# Fitting a minibinder to a YaeF/YiiX amidase

How does a small protein cover an oily patch that has charged residues around it? Nonpolar side chains must fit closely enough to exclude water, while charged ones need partners or room to stay wet. That is the problem on this permuted papain-like amidase (YaeF/YiiX, C92 family) from an unclassified Candidatus Kentron. All structures and binding effects here are model predictions, and experiments could show otherwise.

Target: MNKHFITTPFNLITCLPPRLIGIETKAVKRLNEERERLAPYRLPKANYPRKRAEIRSGDIVAYDGNLIGQMIIQCATESPFAHVGLVIVQGGRVYVLESRGKTSGVAMAPLSNRLKHCYHFPVLAPWDEAKNERAQSKVSVVSYGFLDALRAGFHLNPKRRGEQCAEYVSGVHGIRCYTPKDTVRWALDNEDMIRFNFDPGRDSSRK

Starting binder, 66 residues: PFDFEALKAEHPDVTPAEARGALIMDIGQRLEDAGNDPELVAAEFENAVRELPELEAVYEAWKRAQ

In silico complex, binder last:
Amino acid sequence: MNKHFITTPFNLITCLPPRLIGIETKAVKRLNEERERLAPYRLPKANYPRKRAEIRSGDIVAYDGNLIGQMIIQCATESPFAHVGLVIVQGGRVYVLESRGKTSGVAMAPLSNRLKHCYHFPVLAPWDEAKNERAQSKVSVVSYGFLDALRAGFHLNPKRRGEQCAEYVSGVHGIRCYTPKDTVRWALDNEDMIRFNFDPGRDSSRK
Amino acid sequence: PFDFEALKAEHPDVTPAEARGALIMDIGQRLEDAGNDPELVAAEFENAVRELPELEAVYEAWKRAQ
């Protein structure tokens, strides 16, 4: 049995901002500290023209936000991120592909149109045609993920749901993440792991 | 209400955290899709609380702020 279900009937309220609950909790302070720690990954609109050359297919974008649905996700996962998308660079243009569990399937839009509250996390793992085919084959197509099947089992109305954002993005990369927090964590860990293992000069010089 | 044991019988490798995370992601996205219209958000919140009762306190805080 998951202790989180048993022990946390009010866990989701602790990360709500003061305008909703009248106080600034330690959880909100921790969320703000995380925002500051991750500030170097912010991709504000003003910086995008200069930064876009560094963005590659397979990178992820993650979204902060202040709508109540976004805050619920942030509270529950103890992370600033409520949503993730996948970057595809094609024909000299940068696109973001997003799965939001809708019957319209995966949406594809220019990243320049999706920069509000946006952070960019490079993914250094190789991008190849198989991953590209997995990503793009779902554009405007409803597909079922494991978590979508789980959601359908709760309702008596099992249709009209697609993959969750994190499941889609991580699935393209061949891994399993169910939250934006975990997807970002994976990208950061992947960057560190690949950089360490790919530095042969460091290995030889440190004997 | 969420029934993890029934789910686990069908999907033995699922964790409670994965199941809760999926439900919260779905609820959060549905609430975001309802936008800023308090009536549409409230209607979706009623559905969400039935699915995940721990959201009751969040719903009450949101209602007080409206």

At the outset, the binder's I24, M25, F45, L55 and V58 cover a patch that includes the target's L12, I68, I72 and I73. Binder D13 and E32 form salt bridges with target R176 and R100. Each variant is compared with the template, the best design up to that point.

1. Does G28P+E51R make the binder stickier? No, it is predicted to be about equally sticky, and the template stays. Binder G28 only grazes the target's G69 and I73, whereas proline rests against both and I72. The binder shifts and its L31 leaves G69, perhaps offsetting the gain. Position 51 has no lasting contact either way.

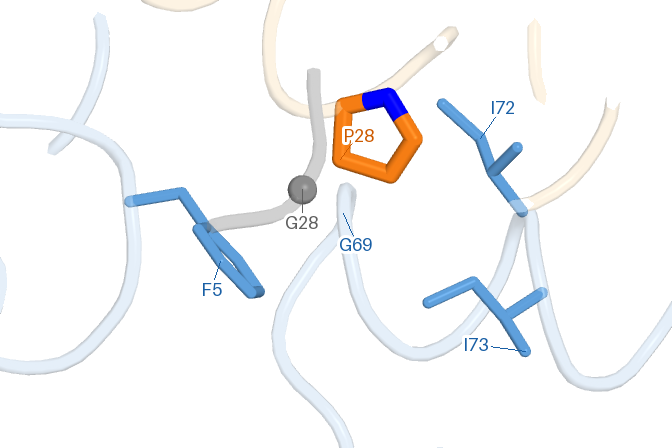
G28P near target G69, I72 and I73, with the old side chain gray, the new one orange and target residues blue. Dashes in these pictures mark polar contacts in a single prediction; the text goes by what most predictions agree on, which may be fewer bonds.

2. Does H11W+E51Y improve binding? No, predicted binding is worse. Tryptophan reaches the target's F146 and Y178, where histidine had no steady partner, and Y51 stays off the interface. The binder also moves, so the added contact may come at the expense of fit.

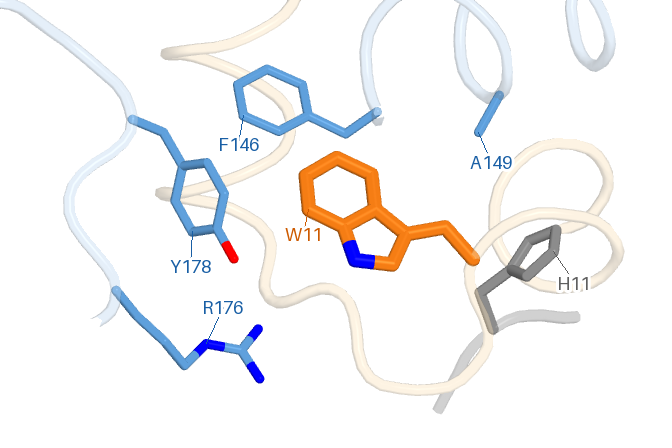
H11W near target F146, R176 and Y178, with the old binder overlaid on the new pose.

3. Is the L7V+A22Y variant a tighter or a looser binder? Looser, the model says. Position 7 holds no contact before or after. Tyrosine turns a glancing touch on target Q164 into a backbone hydrogen bond and also meets E167 and Y178. But the binder resettles with its E10 near E167, and repulsion may contribute.

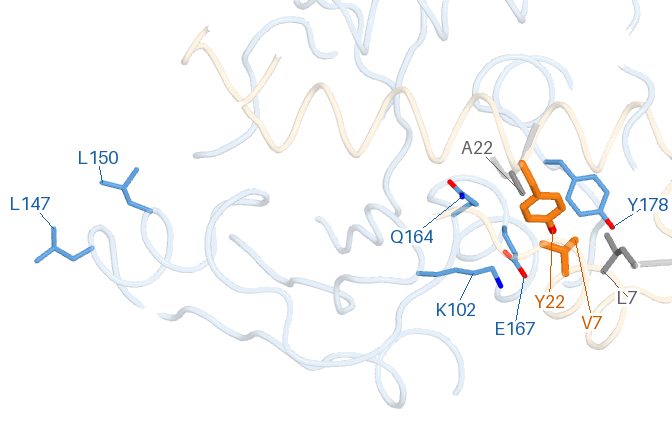
A22Y and L7V with target Q164, E167 and Y178.

4. Will L52F+L55F let the binder engage more strongly? No, less strongly in the prediction. F52 trades a faint contact with target L12 for one with I6, and F55 keeps leucine's partners, L12 and I72. The contacts do not explain the decline.

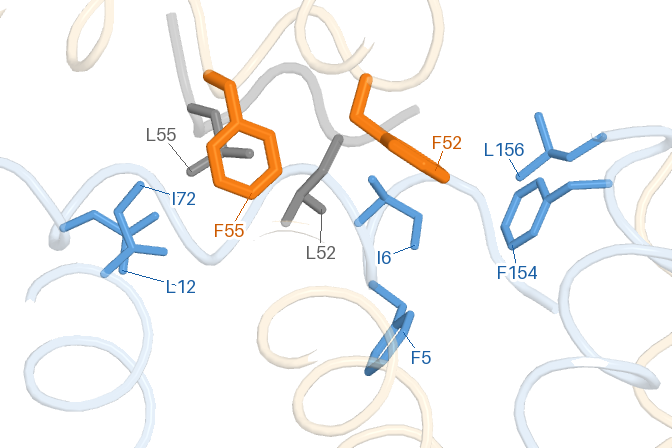
L52F and L55F with target I6, L12 and I72.

5. Is I24E+G28D better, worse or a tie? Far worse, by prediction, with no reliable bound structure. Binder I24 lies against the target's I73 and A76, and G28 faces G69 and I73. Two carboxylates here would probably have to shed water with no positive partner to compensate.

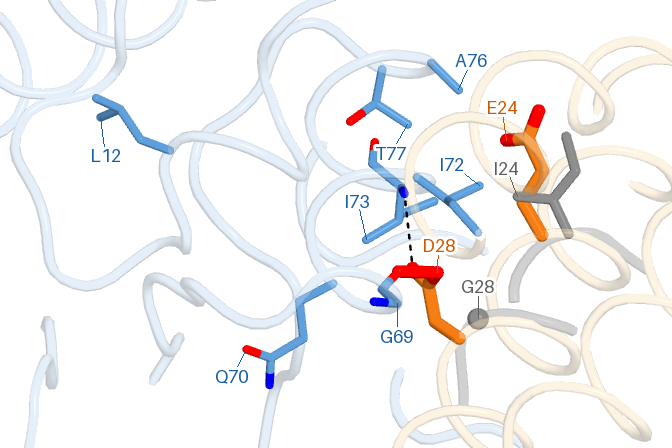
I24E and G28D with target G69, I73 and A76.

6. Does F2M+E54N make the binder stickier? No, the model makes it less sticky. Methionine finds target F154, where phenylalanine had no regular partner, while asparagine loses glutamate's light touch on P9 and L12. The binder repositions, and the cause of the loss is unclear.

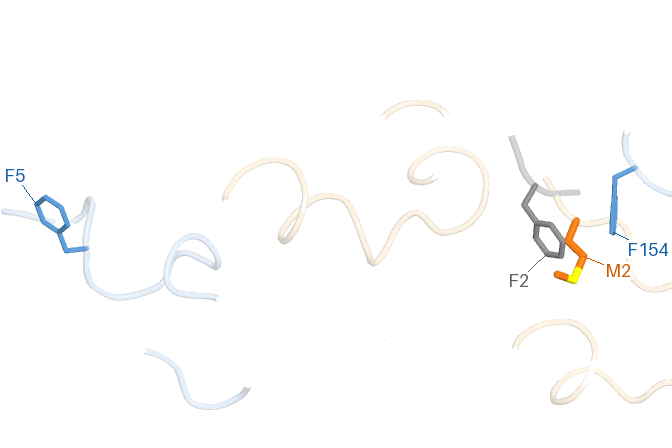
F2M with target F5 and F154.

7. Does M25D+V58I improve binding? No, predicted binding is much worse, and the binder cannot be placed with confidence. In the template, M25 reaches the target's I73, Q164 and P180, and V58 meets L12, L16 and I72. Putting a short, charged aspartate in methionine's place is the likelier culprit, since isoleucine is a mild change.

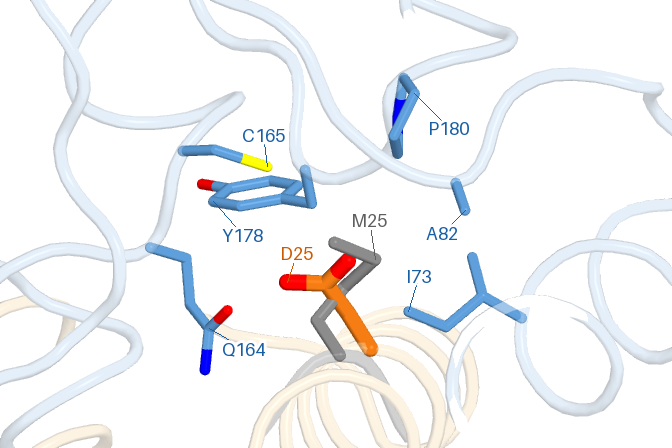
M25D near target I73, Q164 and P180, with the variant overlaid on the earlier pose.

8. Does D13E+E54K bind more tightly or more loosely? More loosely, as modelled. K54 gains a hydrogen bond to the backbone of target A76, but as the binder moves, E13 only brushes R176. Aspartate forms a salt bridge there, so keeping the charge may be insufficient if the reach changes.

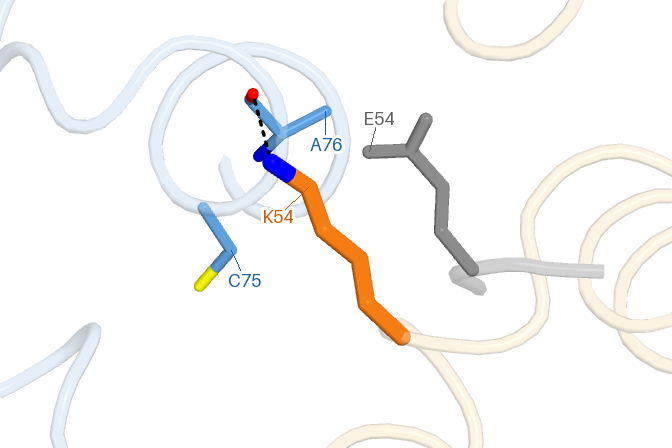
E54K near target C75 and A76, with the old binder overlaid on the new pose.

9. Will P16H+E18W strengthen engagement? No, it is expected to be far weaker, and no trustworthy pose emerges. Binder P16 skims target F5, and E18 lies against Y178. Tryptophan may be too bulky there, or losing proline may unsettle the start of the second helix.

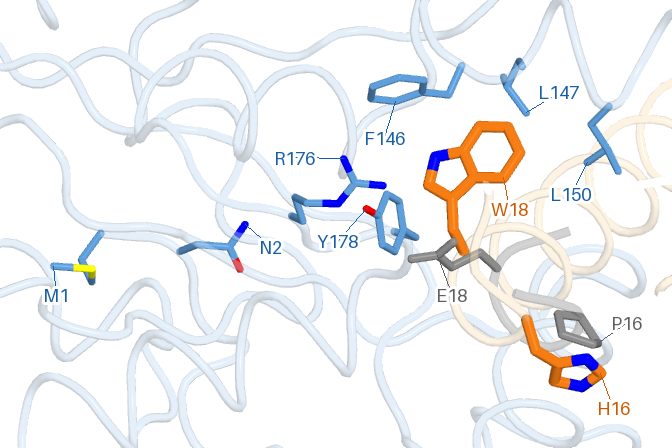
E18W and P16H with target F146, R176 and Y178.

10. Is H11E+A65L better, worse or a tie? Better, in the prediction, and it becomes the template. Glutamate gives the previously unpartnered position 11 a salt bridge with target R176. Leucine settles against target L16, where alanine only grazed L20. In the adjusted pose, binder E32 also hydrogen-bonds to the backbone of G69 and Q70. Both changes suit their surroundings, and either could be responsible.

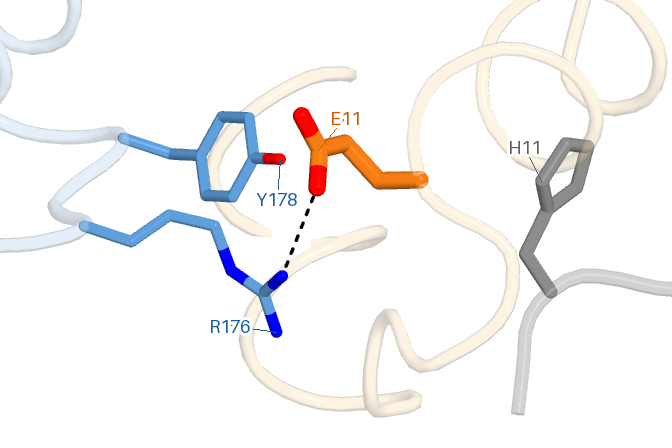
H11E near target R176 and Y178, with the old binder overlaid on the new pose.

11. Does L31F+E56K make the binder stickier? Yes, it is computed to be stickier, and both changes are carried forward. In the template, L31 touches only the target's I72, while phenylalanine spans I68, G69 and I72. Glycine's lack of a side chain plausibly leaves room for the flat ring. Position 56 has no steady contact, which points to F31 without proving it.

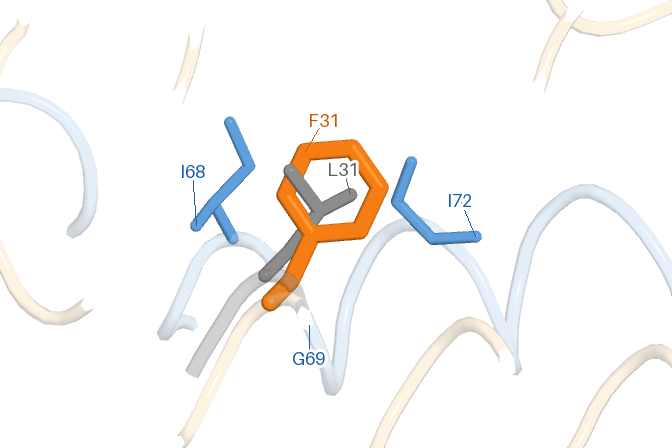
L31F with target I68, G69 and I72.

12. Does F31Y+W62E improve binding? No, the predicted effect is a large loss. Tyrosine keeps the ring's contacts and adds target F10, while position 62 goes from grazing I68 to grazing T25. The binder shifts, and its F45 leaves I68 and I72. The hydroxyl may be awkward to bury, or tryptophan may support the binder's fold.

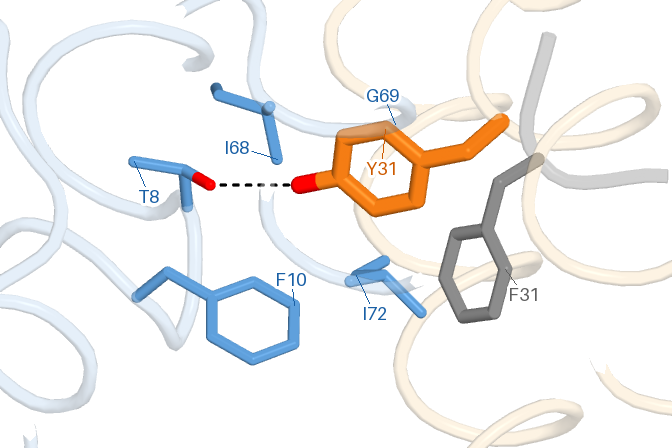
F31Y with target F10, I68, G69 and I72.

13. Is A17K+L52M a tighter or a looser binder? Tighter, the model predicts, making it the new template. The direct contacts do not explain this: K17 approaches the like-charged target R185, where alanine had no partner, and position 52 swaps a faint touch on A76 for one on L12. The benefit may come from a new seating that brings binder A6 and L7 against target R161, although F45 loses I72.

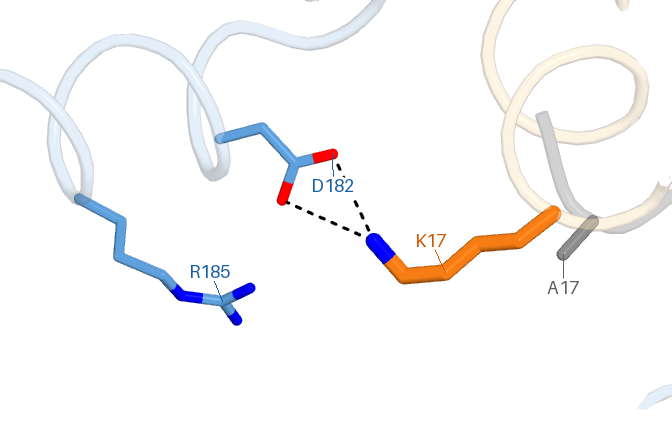
A17K near target D182 and R185, with the old binder overlaid on the new pose.

14. Will A6V+L7V let the binder engage more strongly? No, far less strongly, as computed. Binder A6 and L7 both lean on target R161, and L7 also on Y178, but neither valine keeps a contact. The salt bridge from binder E10 to R161 goes too. Valine branches close to the backbone, which may suit this helix poorly, and it lacks leucine's reach.

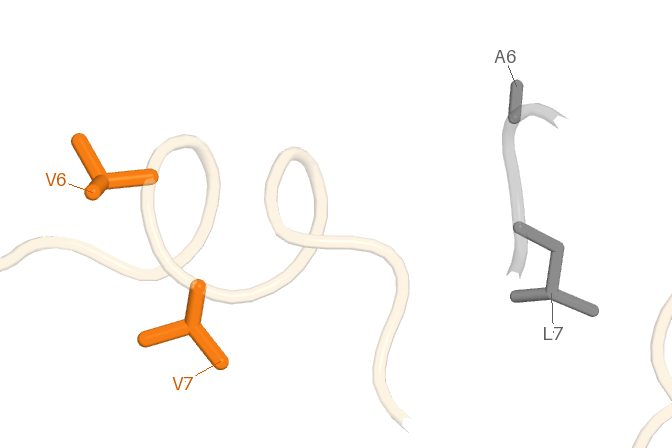
A6V and L7V, with the old binder overlaid on the new pose and no target residue close enough to draw.

15. Is D13Q+L55P better, worse or a tie? Much worse, according to the model, which finds no dependable placement. Glutamine removes the charge that pairs with target R176. Proline replaces a leucine lying against L12 and I72 and probably distorts the fourth helix. Either could do serious damage.

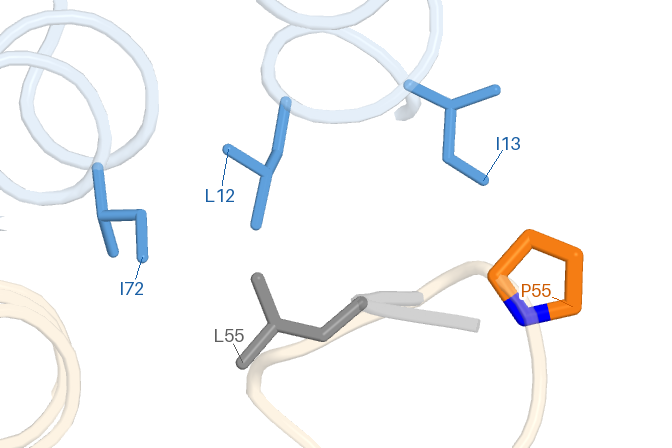
L55P near target L12, I13 and I72, with the variant overlaid on the earlier pose.

16. Does D3Q+L7F make the binder stickier? No, it is predicted to be far less sticky. Q3 gives up aspartate's salt bridge with target R160. F7 retains Y178 but loses R161, as does the neighboring A6 when the binder moves. The first helix appears to lose much of its hold.

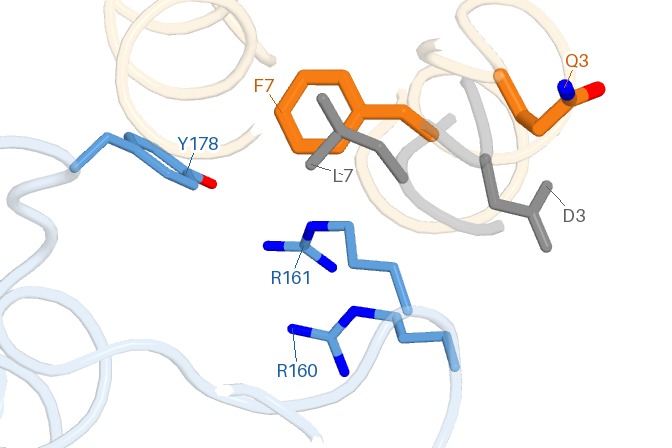
L7F and D3Q with target R160, R161 and Y178.

17. Does R20E+G28Y improve binding? No, modelled binding falls sharply. E20 loses arginine's contact with target T8. Tyrosine presses against G69, Q70 and I73, much more contact than glycine makes, yet binder A6 and L7 come away from R161. A gap that seemed to tolerate compact proline may be too narrow for tyrosine.

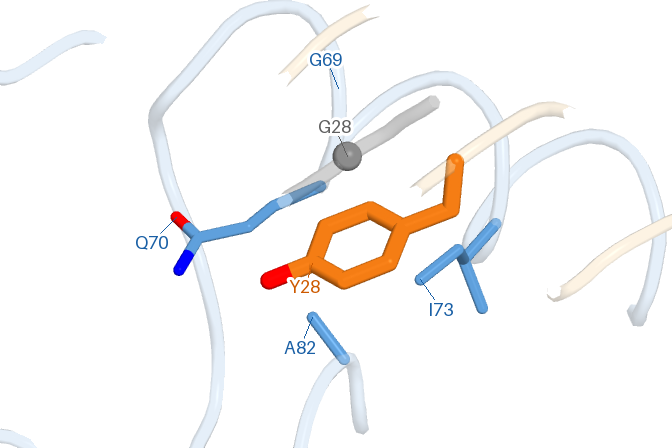
G28Y with target G69, Q70 and I73.

18. Is L7F+R20K a tighter or a looser binder? Much looser, by prediction. F7 again keeps target Y178 and loses R161 in a displaced pose. Lysine preserves arginine's charge but not its contact with T8. Both L7F variants suffer, which casts suspicion on the ring, though it never appears alone.

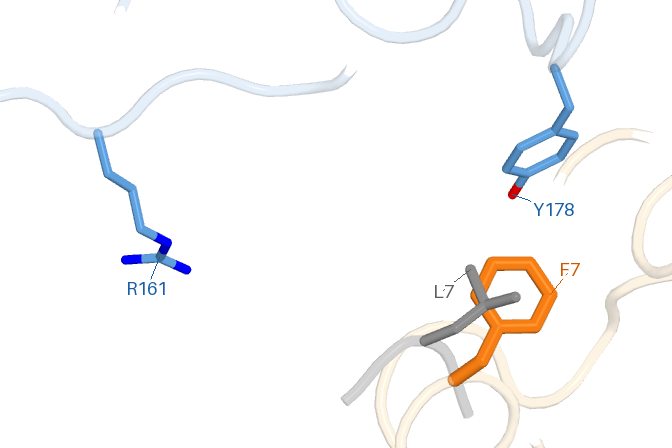
L7F with target R161 and Y178.

The best design overall comes from variant 13 and carries H11E+A17K+L31F+L52M+E56K+A65L. It is predicted to bind far better than the starting binder, with a confidently modelled interface.

Final binder: PFDFEALKAEEPDVTPKEARGALIMDIGQRFEDAGNDPELVAAEFENAVREMPELKAVYEAWKRLQ

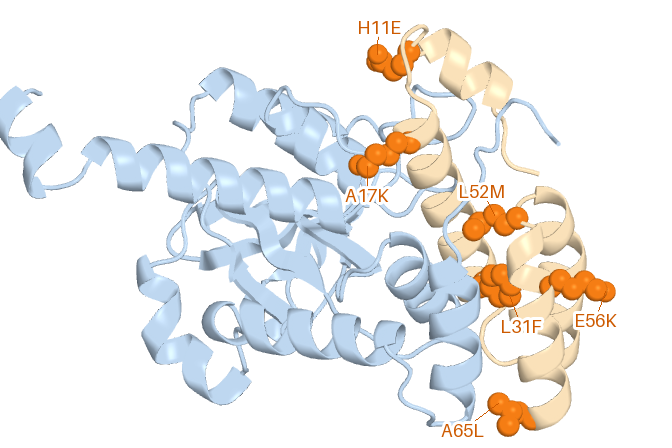
The final complex, with the target pale blue, the binder pale orange and the changed side chains as orange spheres.

So what does this target want? Changes came in pairs, so individual assignments are inferences. The predictions favor a nonpolar center, with binder I24 and M25 on target I73, F31 over I68, G69 and I72, and little bulk at position 28. Along the fourth helix they favor aliphatic side chains, with L55, V58 and L65 covering the target surface from L12 to I21.

Around that center, they favor acids facing the target's arginines: D3 with R160, E10 with R161, E11, D13 and E18 with R176, and E32 with R100. They also favor keeping binder A6 and L7 against R161, and R20 against T8.

The predictions argue against acids at 24, 25 or 28, proline at 55, valine or phenylalanine at 7, and large rings added merely for contact. Several variants that touch new target residues fare worse, so a new contact seems to help only when the binder as a whole still sits well.